# Antibody variants against a Heteroderinae FH2 domain-containing protein

The starting design was an antibody Fv lying across a largely helical face of an FH2 domain-containing protein from Heteroderinae. Every structure and binding outcome described here was computed, not measured.

Target, possibly a single domain: MFCCGLLDKSELPDHLASALPADVVASINTLLGNKSLSREQKAQQIDDILKTVPDEVLEKLPEPPHFAQLPTEVKDHLKQMRRDCKHKSIAEKKEAFKAYLGTLPPEQQAILMKEMK

Starting design: VH: EVQLVQSGAEVKKPGSSVKVSCKASGGIFRNFAFSWVRQAPGQGLEWMGAIIPYYDTTNYAQKFQGRVTITADESTSTAYMELSSLRSEDTAVYYCARELFPERGFDYWGQGTLVTVSS VL: NFMLTQPHSVSESPGKTVTISCTRSSGSIGDNDVQWYQQRPGSAPTTVIYEDWIPFSGVPDRFSGSIDSSSNSASLTISGLKTEDEADYYCQSYDDSTKYVVFGGGTKLTVL

Predicted starting complex, target first:
Amino acid sequence: MFCCGLLDKSELPDHLASALPADVVASINTLLGNKSLSREQKAQQIDDILKTVPDEVLEKLPEPPHFAQLPTEVKDHLKQMRRDCKHKSIAEKKEAFKAYLGTLPPEQQAILMKEMK
Amino acid sequence: EVQLVQSGAEVKKPGSSVKVSCKASGGIFRNFAFSWVRQAPGQGLEWMGAIIPYYDTTNYAQKFQGRVTITADESTSTAYMELSSLRSEDTAVYYCARELFPERGFDYWGQGTLVTVSS
Amino acid sequence: NFMLTQPHSVSESPGKTVTISCTRSSGSIGDNDVQWYQQRPGSAPTTVIYEDWIPFSGVPDRFSGSIDSSSNSASLTISGLKTEDEADYYCQSYDDSTKYVVFGGGTKLTVL
């Protein structure tokens, strides 16, 4: 859910960097700044790092700016999906997310797709 | 399981119209965009336009503006493409394709409908 | 308004690796996601790659996608080629200004 929007940046945004363990932030920023890695390689290695972060830390991260427009039910479902899919492949995570998007009205789909970009 | 099933092949005369249907199963029909893409014999894929049934809004490629009408019927989960003022160069296989909104690609395609325009 | 340019044909032997390019004529290839479709003779297209590099459900891991900003191109790479991979392959993206779908011209892959 997290990975595609960040892959175009050279480092984590401040609001995410301040909410994650310092060693996690340093590892992710090293990957984001590595121009020798493809987007696929960065996404996979960042996903591997995030698997090591406890769910309670991830769930306390600040919401993206547009999430305030989403119903609480949608936000709760996304939290549960992150837990359920944590150890699945990136392709399986994308498939599950895409299936869920299809159950939502198009304006909610657009909000969630903006956060993936 | 998502499926897009299109209506059968048609033979049409120049100057007439054709209306092709695309019945979608799997998922909530109105939540997706549906595109129409055609392929003339031996040629590549050509996008014609799309509809978002939730908003009942359409977007047509400039080439087809004024000749194409794309509609949707939520009660039957069916999208339609009507092309008017047919000419021989409109002979093609016409595909429907489902896309997630916004600006994602197509995840599922219909089987195609051959439309032959001959005098 | 941009075009996506693909080689007309590529060929390679079974078991080898092939790469099919898709070059964007203006603007940045990274502005919009690139998809790849496979079309076997006489069949409808099927989706192979979406979001530049994500394999669609059921697509073998030997299919991969990538973006190269320096050449302003996307690539589809097929490793461990099988005779069943013989097909036409199309890249696709969006034009932000018109919201139109843009297809590449297609590449015929022959597995010798």

Numbering is sequential along each chain. The heavy-chain loops covered target K98 to M113, crowding around the turn at G102 to P106. Light-chain CDR-L2 rested against target E40, A43, I90, A91 and K94, while light-chain D33 paired with target K117.

## Round 1: heavy-chain Y54R, light-chain D52E and W53Y

Heavy-chain Y54 had rested on target P105 and P106. Light-chain D52 had grazed target R39, and its neighbor W53 had covered target E40, A43 and I90. Computed binding went down sharply, and no reliable pose emerged. Disturbed aromatic packing on both chains was a plausible cause.

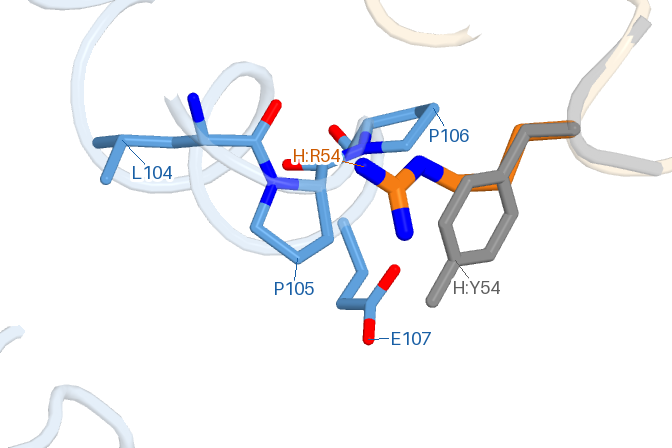
Heavy-chain Y54R is overlaid on the earlier pose, with the old side chain gray, the new one orange and target L104 to E107 blue. The close-ups each come from a single predicted structure, whose polar contacts are dashed; only those that persist from model to model count as bonds in the text.

## Round 2: heavy-chain N31Q, Y55W and R104K

Heavy-chain N31 had hydrogen-bonded to the backbone of target G102 and L104, and through its own backbone to target Q109. Heavy-chain Y55 and R104 had touched target P106 and M113, respectively. The set was predicted to be severely damaging, leaving the antibody's placement uncertain. Glutamine's extra length may have misaligned the amide, though its effect was not isolated.

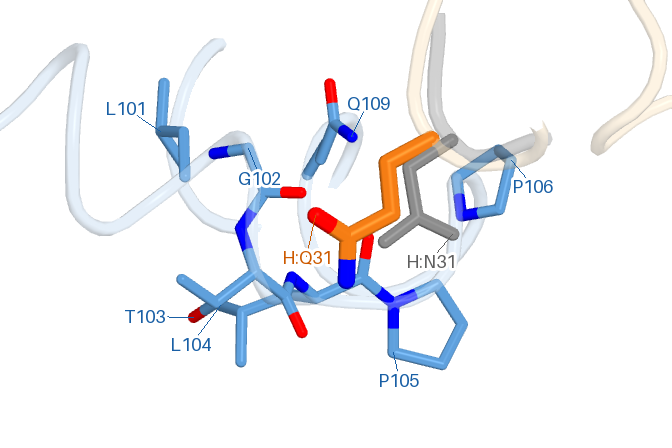
Heavy-chain N31Q is overlaid on the earlier pose near target G102, L104 and Q109.

## Round 3: heavy-chain Y54Q, light-chain N32E

Heavy-chain Y54 had lain against target P105 and P106, whereas light-chain N32 had no lasting contact. Computed binding fell steeply, so the starting design stayed. No dependable pose was available, but aromatic rings stack well on prolines, and losing this ring probably mattered.

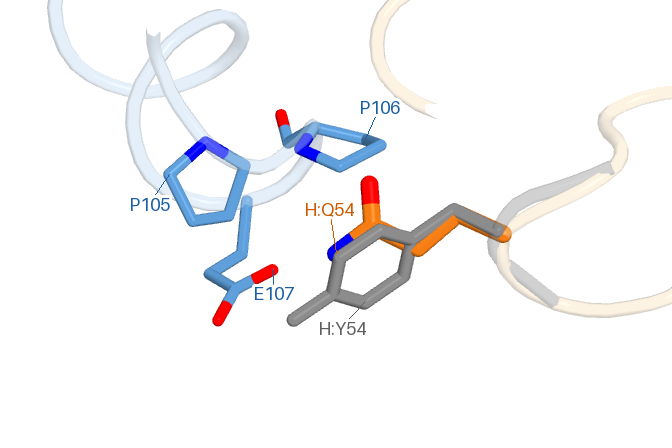
Heavy-chain Y54Q is overlaid on the earlier pose beside target P105, P106 and E107.

## Round 4: heavy-chain I52L, light-chain P55R

Heavy-chain I52 had lacked a steady partner, and light-chain P55 had touched target A91. The pair was predicted to be highly advantageous and gave the best design so far. Heavy-chain L52 now reached target P106, and light-chain R55 formed a salt bridge with target E40. Better nonpolar packing, the new charge pair or both could have supplied the gain.

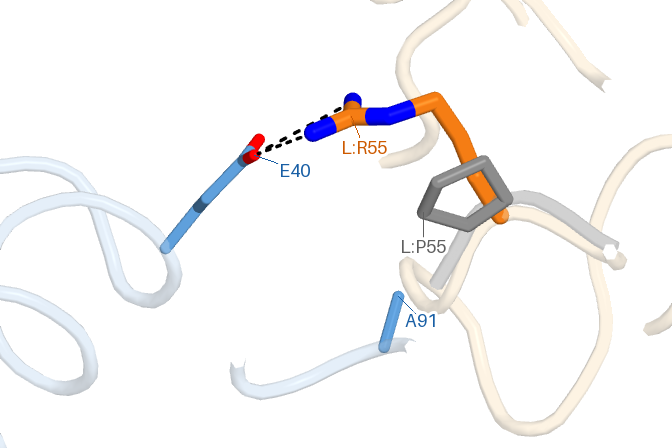
Light-chain P55R is shown with target E40 and A91.

## Round 5: light-chain D52N and W53F

Light-chain D52 had by now formed a salt bridge with target R39, while light-chain W53 still covered target E40, A43 and I90. Computed binding dropped far below that of the round 4 design, with no trustworthy pose. Although conservative, the mutations removed a charge and shrank a ring, and either could have loosened this patch.

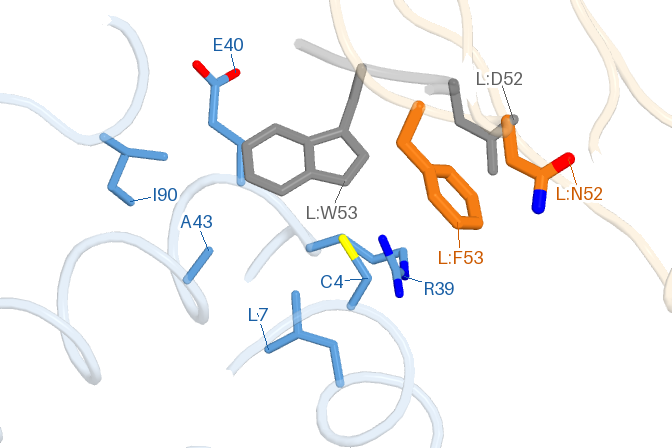
Light-chain W53F and D52N appear with target R39, E40, A43 and I90.

## Round 6: heavy-chain L100T, light-chain Y50Q

Both original residues had pressed against target K98, and heavy-chain L100 also against target L101. Replacing them was predicted to be very damaging, and the complex could not be placed reliably. Smaller polar groups were probably poor partners for the leucine and the lysine's hydrocarbon stem.

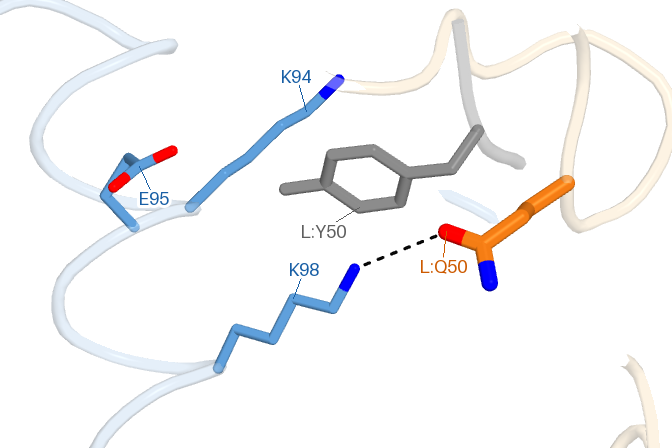
Light-chain Y50Q is shown with target K94, E95 and K98.

## Round 7: light-chain G30D and F56P

Light-chain G30 had made no stable contact, and light-chain F56 had only brushed target E95. Computed binding went up, and both mutations were kept. Contacts at these positions were unchanged, though light-chain I54 regained its contact with target A91. Proline may have steadied the loop, but the contacts gave no clear explanation.

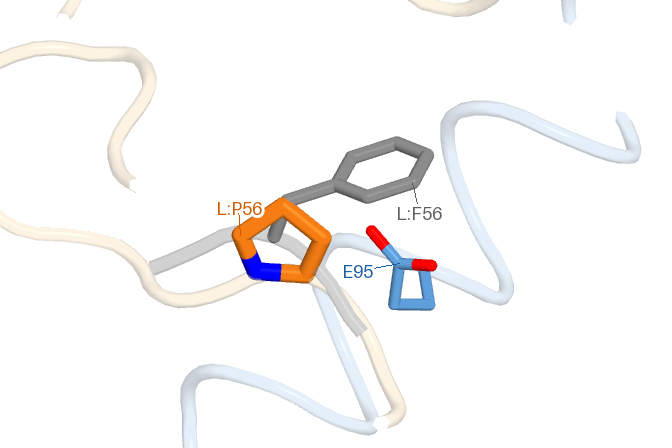
Light-chain F56P appears beside target E95.

## Round 8: light-chain Y50T, E51Q and W53K

On the light chain, Y50 had hydrogen-bonded to target E95 and leaned on target K98, E51 had paired with target K94, and W53 had covered target E40, A43 and I90. The combination was predicted to be strongly damaging relative to round 7. No convincing pose remained, perhaps because aromatic surface and a complementary charge were removed together.

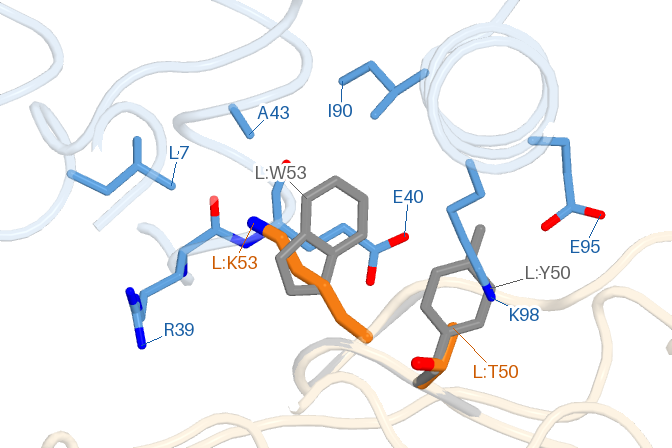
Light-chain W53K and Y50T are overlaid on the earlier pose near target E40, A43, I90, E95 and K98.

## Round 9: heavy-chain Y54F, light-chain Y50H

Heavy-chain Y54 had contacted target P105, P106 and E107, and light-chain Y50 had engaged target E95 and K98. Computed binding went down greatly. The phenylalanine kept the prolines but lost E107, while the histidine lost the E95 hydrogen bond and scarcely reached K98. Aromatic character alone seemed insufficient at one or both sites.

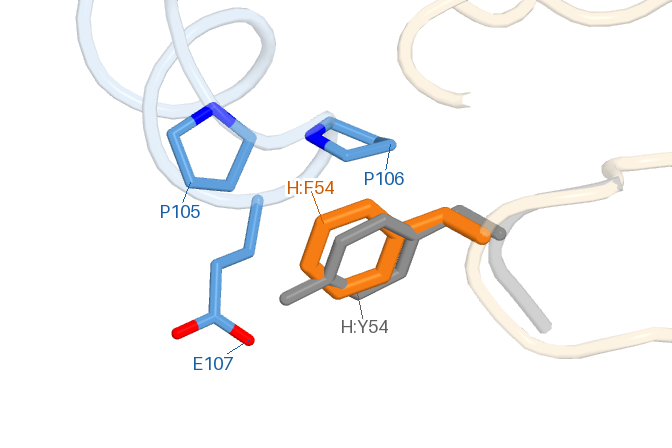
Heavy-chain Y54F is shown with target P105, P106 and E107.

## Round 10: light-chain Y50D and W53V

Light-chain Y50 had held target E95 and K98, and light-chain W53 had spanned target E40, A43 and I90. The mutations were predicted to be heavily damaging. The aspartate formed a salt bridge with target K98, but the valine met only target R39. Heavy-chain F101 shifted from target P106 and Q109 to M113, and heavy-chain R104 approached the like-charged target K117. New salt bridges, including light-chain D33 with K117, apparently could not offset the lost packing.

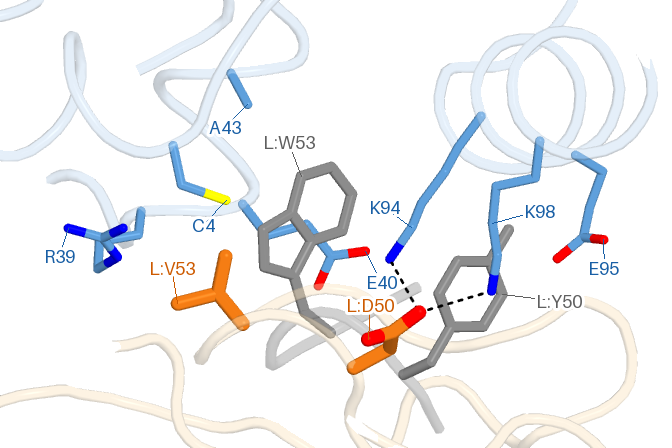
Light-chain W53V and Y50D appear with target R39, E40, A43, E95 and K98.

## Round 11: heavy-chain T57K and R104G, light-chain K99D

Of the original residues, only heavy-chain R104 had a steady contact, with target M113. Computed binding rose over round 7, making this the best design so far. Heavy-chain G104 made a backbone hydrogen bond to target K98, while the other new residues found no lasting partner. Heavy-chain P102 gained target A110 and light-chain D33 paired again with target K117, although light-chain Y50 lost its bond to target E95. Removing a bulky cation near target lysines may have helped, but was not tested alone.

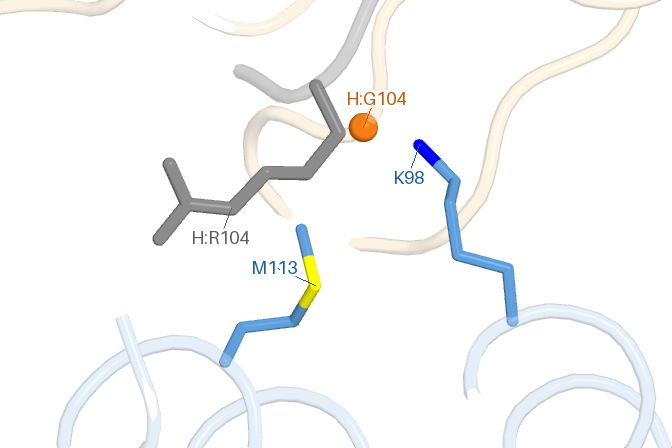
Heavy-chain R104G is shown with target K98 and M113.

## Round 12: heavy-chain F101A and G104P

Heavy-chain F101 had touched target P106 and A110, with a backbone hydrogen bond to target Q109, and heavy-chain G104 had bonded to target K98. The pair was predicted to be tolerated, without a gain, and was not kept. The alanine retained P106 and Q109, the proline lost K98, and a salt bridge now linking light-chain D30 to target R39 disappeared. New packing of heavy-chain P102 against target Q109 and M113 may have compensated.

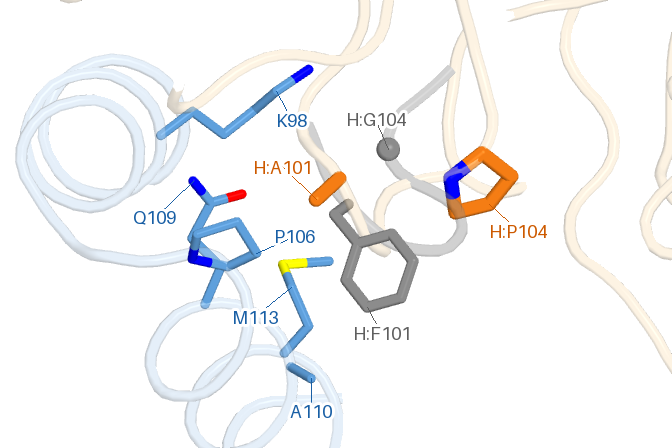
Heavy-chain F101A and G104P appear with target K98, P106, Q109, A110 and M113.

## Round 13: heavy-chain I28S and F32T

Heavy-chain I28 had rested on target T103, and heavy-chain F32 on target G102. Computed binding fell far below that of round 11. The serine hydrogen-bonded to the G102 backbone, but the threonine lost touch. Heavy-chain N31 gained contacts, while heavy-chain F101 and G104 lost their backbone bonds and light-chain D30 its salt bridge. Added polar contacts seemed a poor substitute for nonpolar cover here.

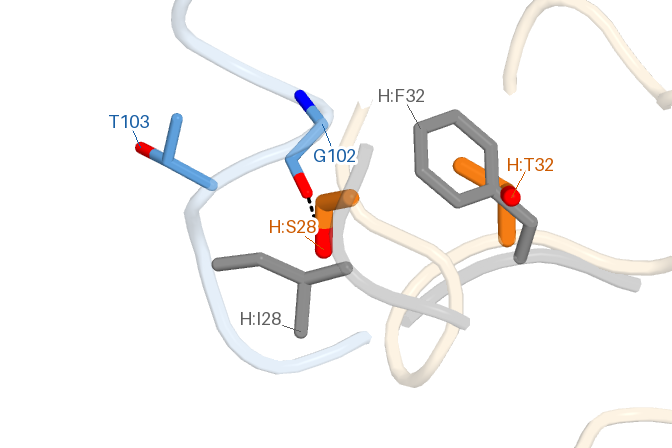
Heavy-chain I28S and F32T are shown beside target G102 and T103.

## Round 14: heavy-chain N31V and F101N, light-chain R55H

Heavy-chain N31 had bonded to target G102, L104 and Q109, heavy-chain F101 had met target P106, Q109 and A110, and light-chain R55 had paired with target E40. These mutations were predicted to be severely damaging, and the pose became uncertain. Valine lacks a hydrogen-bonding side chain and histidine is mostly neutral, so polar anchors on both chains were probably lost.

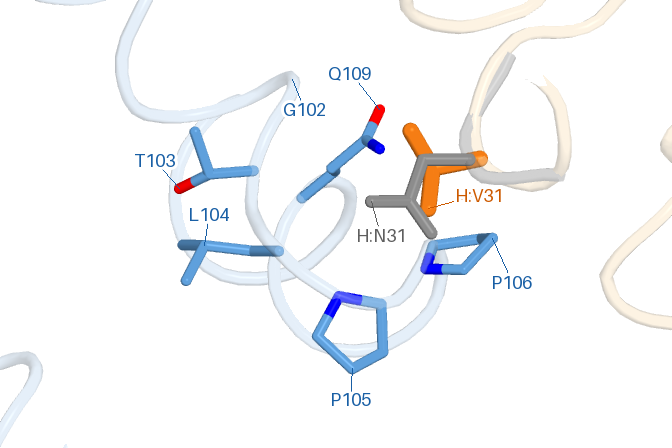
Heavy-chain N31V is overlaid on the earlier pose near target G102, L104 and Q109.

## Round 15: heavy-chain N31L and L52M

The heavy-chain N31 amide had held the target backbone at G102 and L104, and heavy-chain L52 had touched target P106. Computed binding went down steeply. The new leucine lay against target T103 and L104 and kept the backbone bond to target Q109, but the amide's bonds were gone. The methionine made no steady contact, and heavy-chain I28 and F101 lost target T103 and A110, respectively. Either mutation could have been responsible.

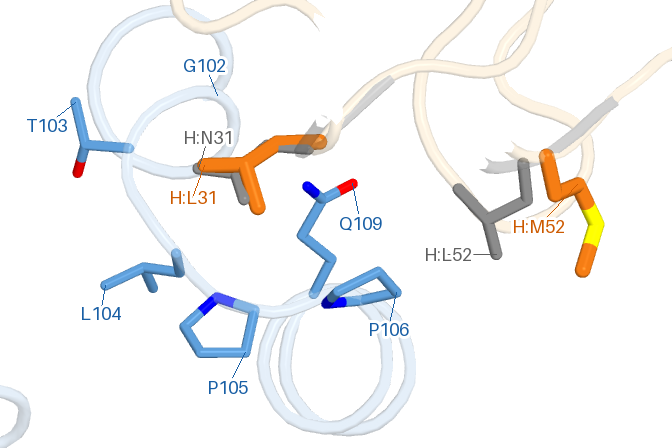
Heavy-chain N31L and L52M appear with target G102 to P106 and Q109.

## The final design and what the predictions favored

The round 11 design was the best overall, with computed binding far above the start. It carried heavy-chain I52L, T57K and R104G, and light-chain G30D, P55R, F56P and K99D.

Final design: VH: EVQLVQSGAEVKKPGSSVKVSCKASGGIFRNFAFSWVRQAPGQGLEWMGAILPYYDKTNYAQKFQGRVTITADESTSTAYMELSSLRSEDTAVYYCARELFPEGGFDYWGQGTLVTVSS VL: NFMLTQPHSVSESPGKTVTISCTRSSGSIDDNDVQWYQQRPGSAPTTVIYEDWIRPSGVPDRFSGSIDSSSNSASLTISGLKTEDEADYYCQSYDDSTDYVVFGGGTKLTVL

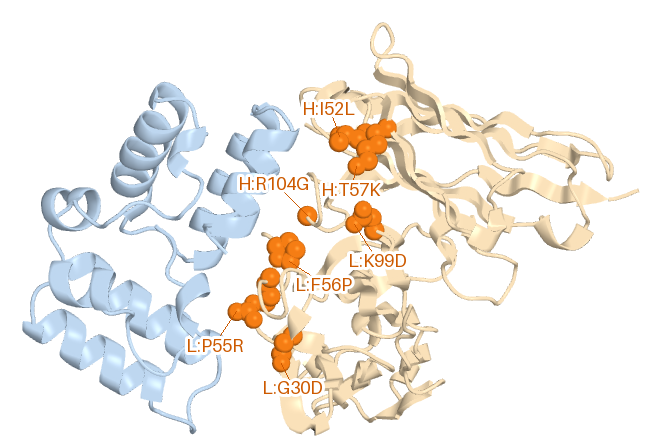
The final complex shows the target in pale blue and the antibody in pale orange, with side chains that differ from the start as orange spheres.

Around the target's G102 to P106 turn, the predictions favored a short amide at heavy-chain 31 to bond with the backbone, flanked by nonpolar I28 and F32. Heavy-chain L52, Y54 and Y55 supplied aliphatic and aromatic surface for target P106. Heavy-chain L100 and light-chain Y50 covered target K98, while heavy-chain 101 and 104 accepted small residues.

On the light chain, the favored arrangement was a large ring, W53, against target E40, A43 and I90, among complementary charges: D30 and D52 for target R39, E51 for target K94, R55 for target E40, and D33 for target K117.

The predictions disfavored sets that replaced heavy-chain N31 or Y54, replaced light-chain Y50 or W53, neutralized the CDR-L2 charges, or traded nonpolar packing for small polar groups. Because mutations always came in combination, each single-position preference remained an inference.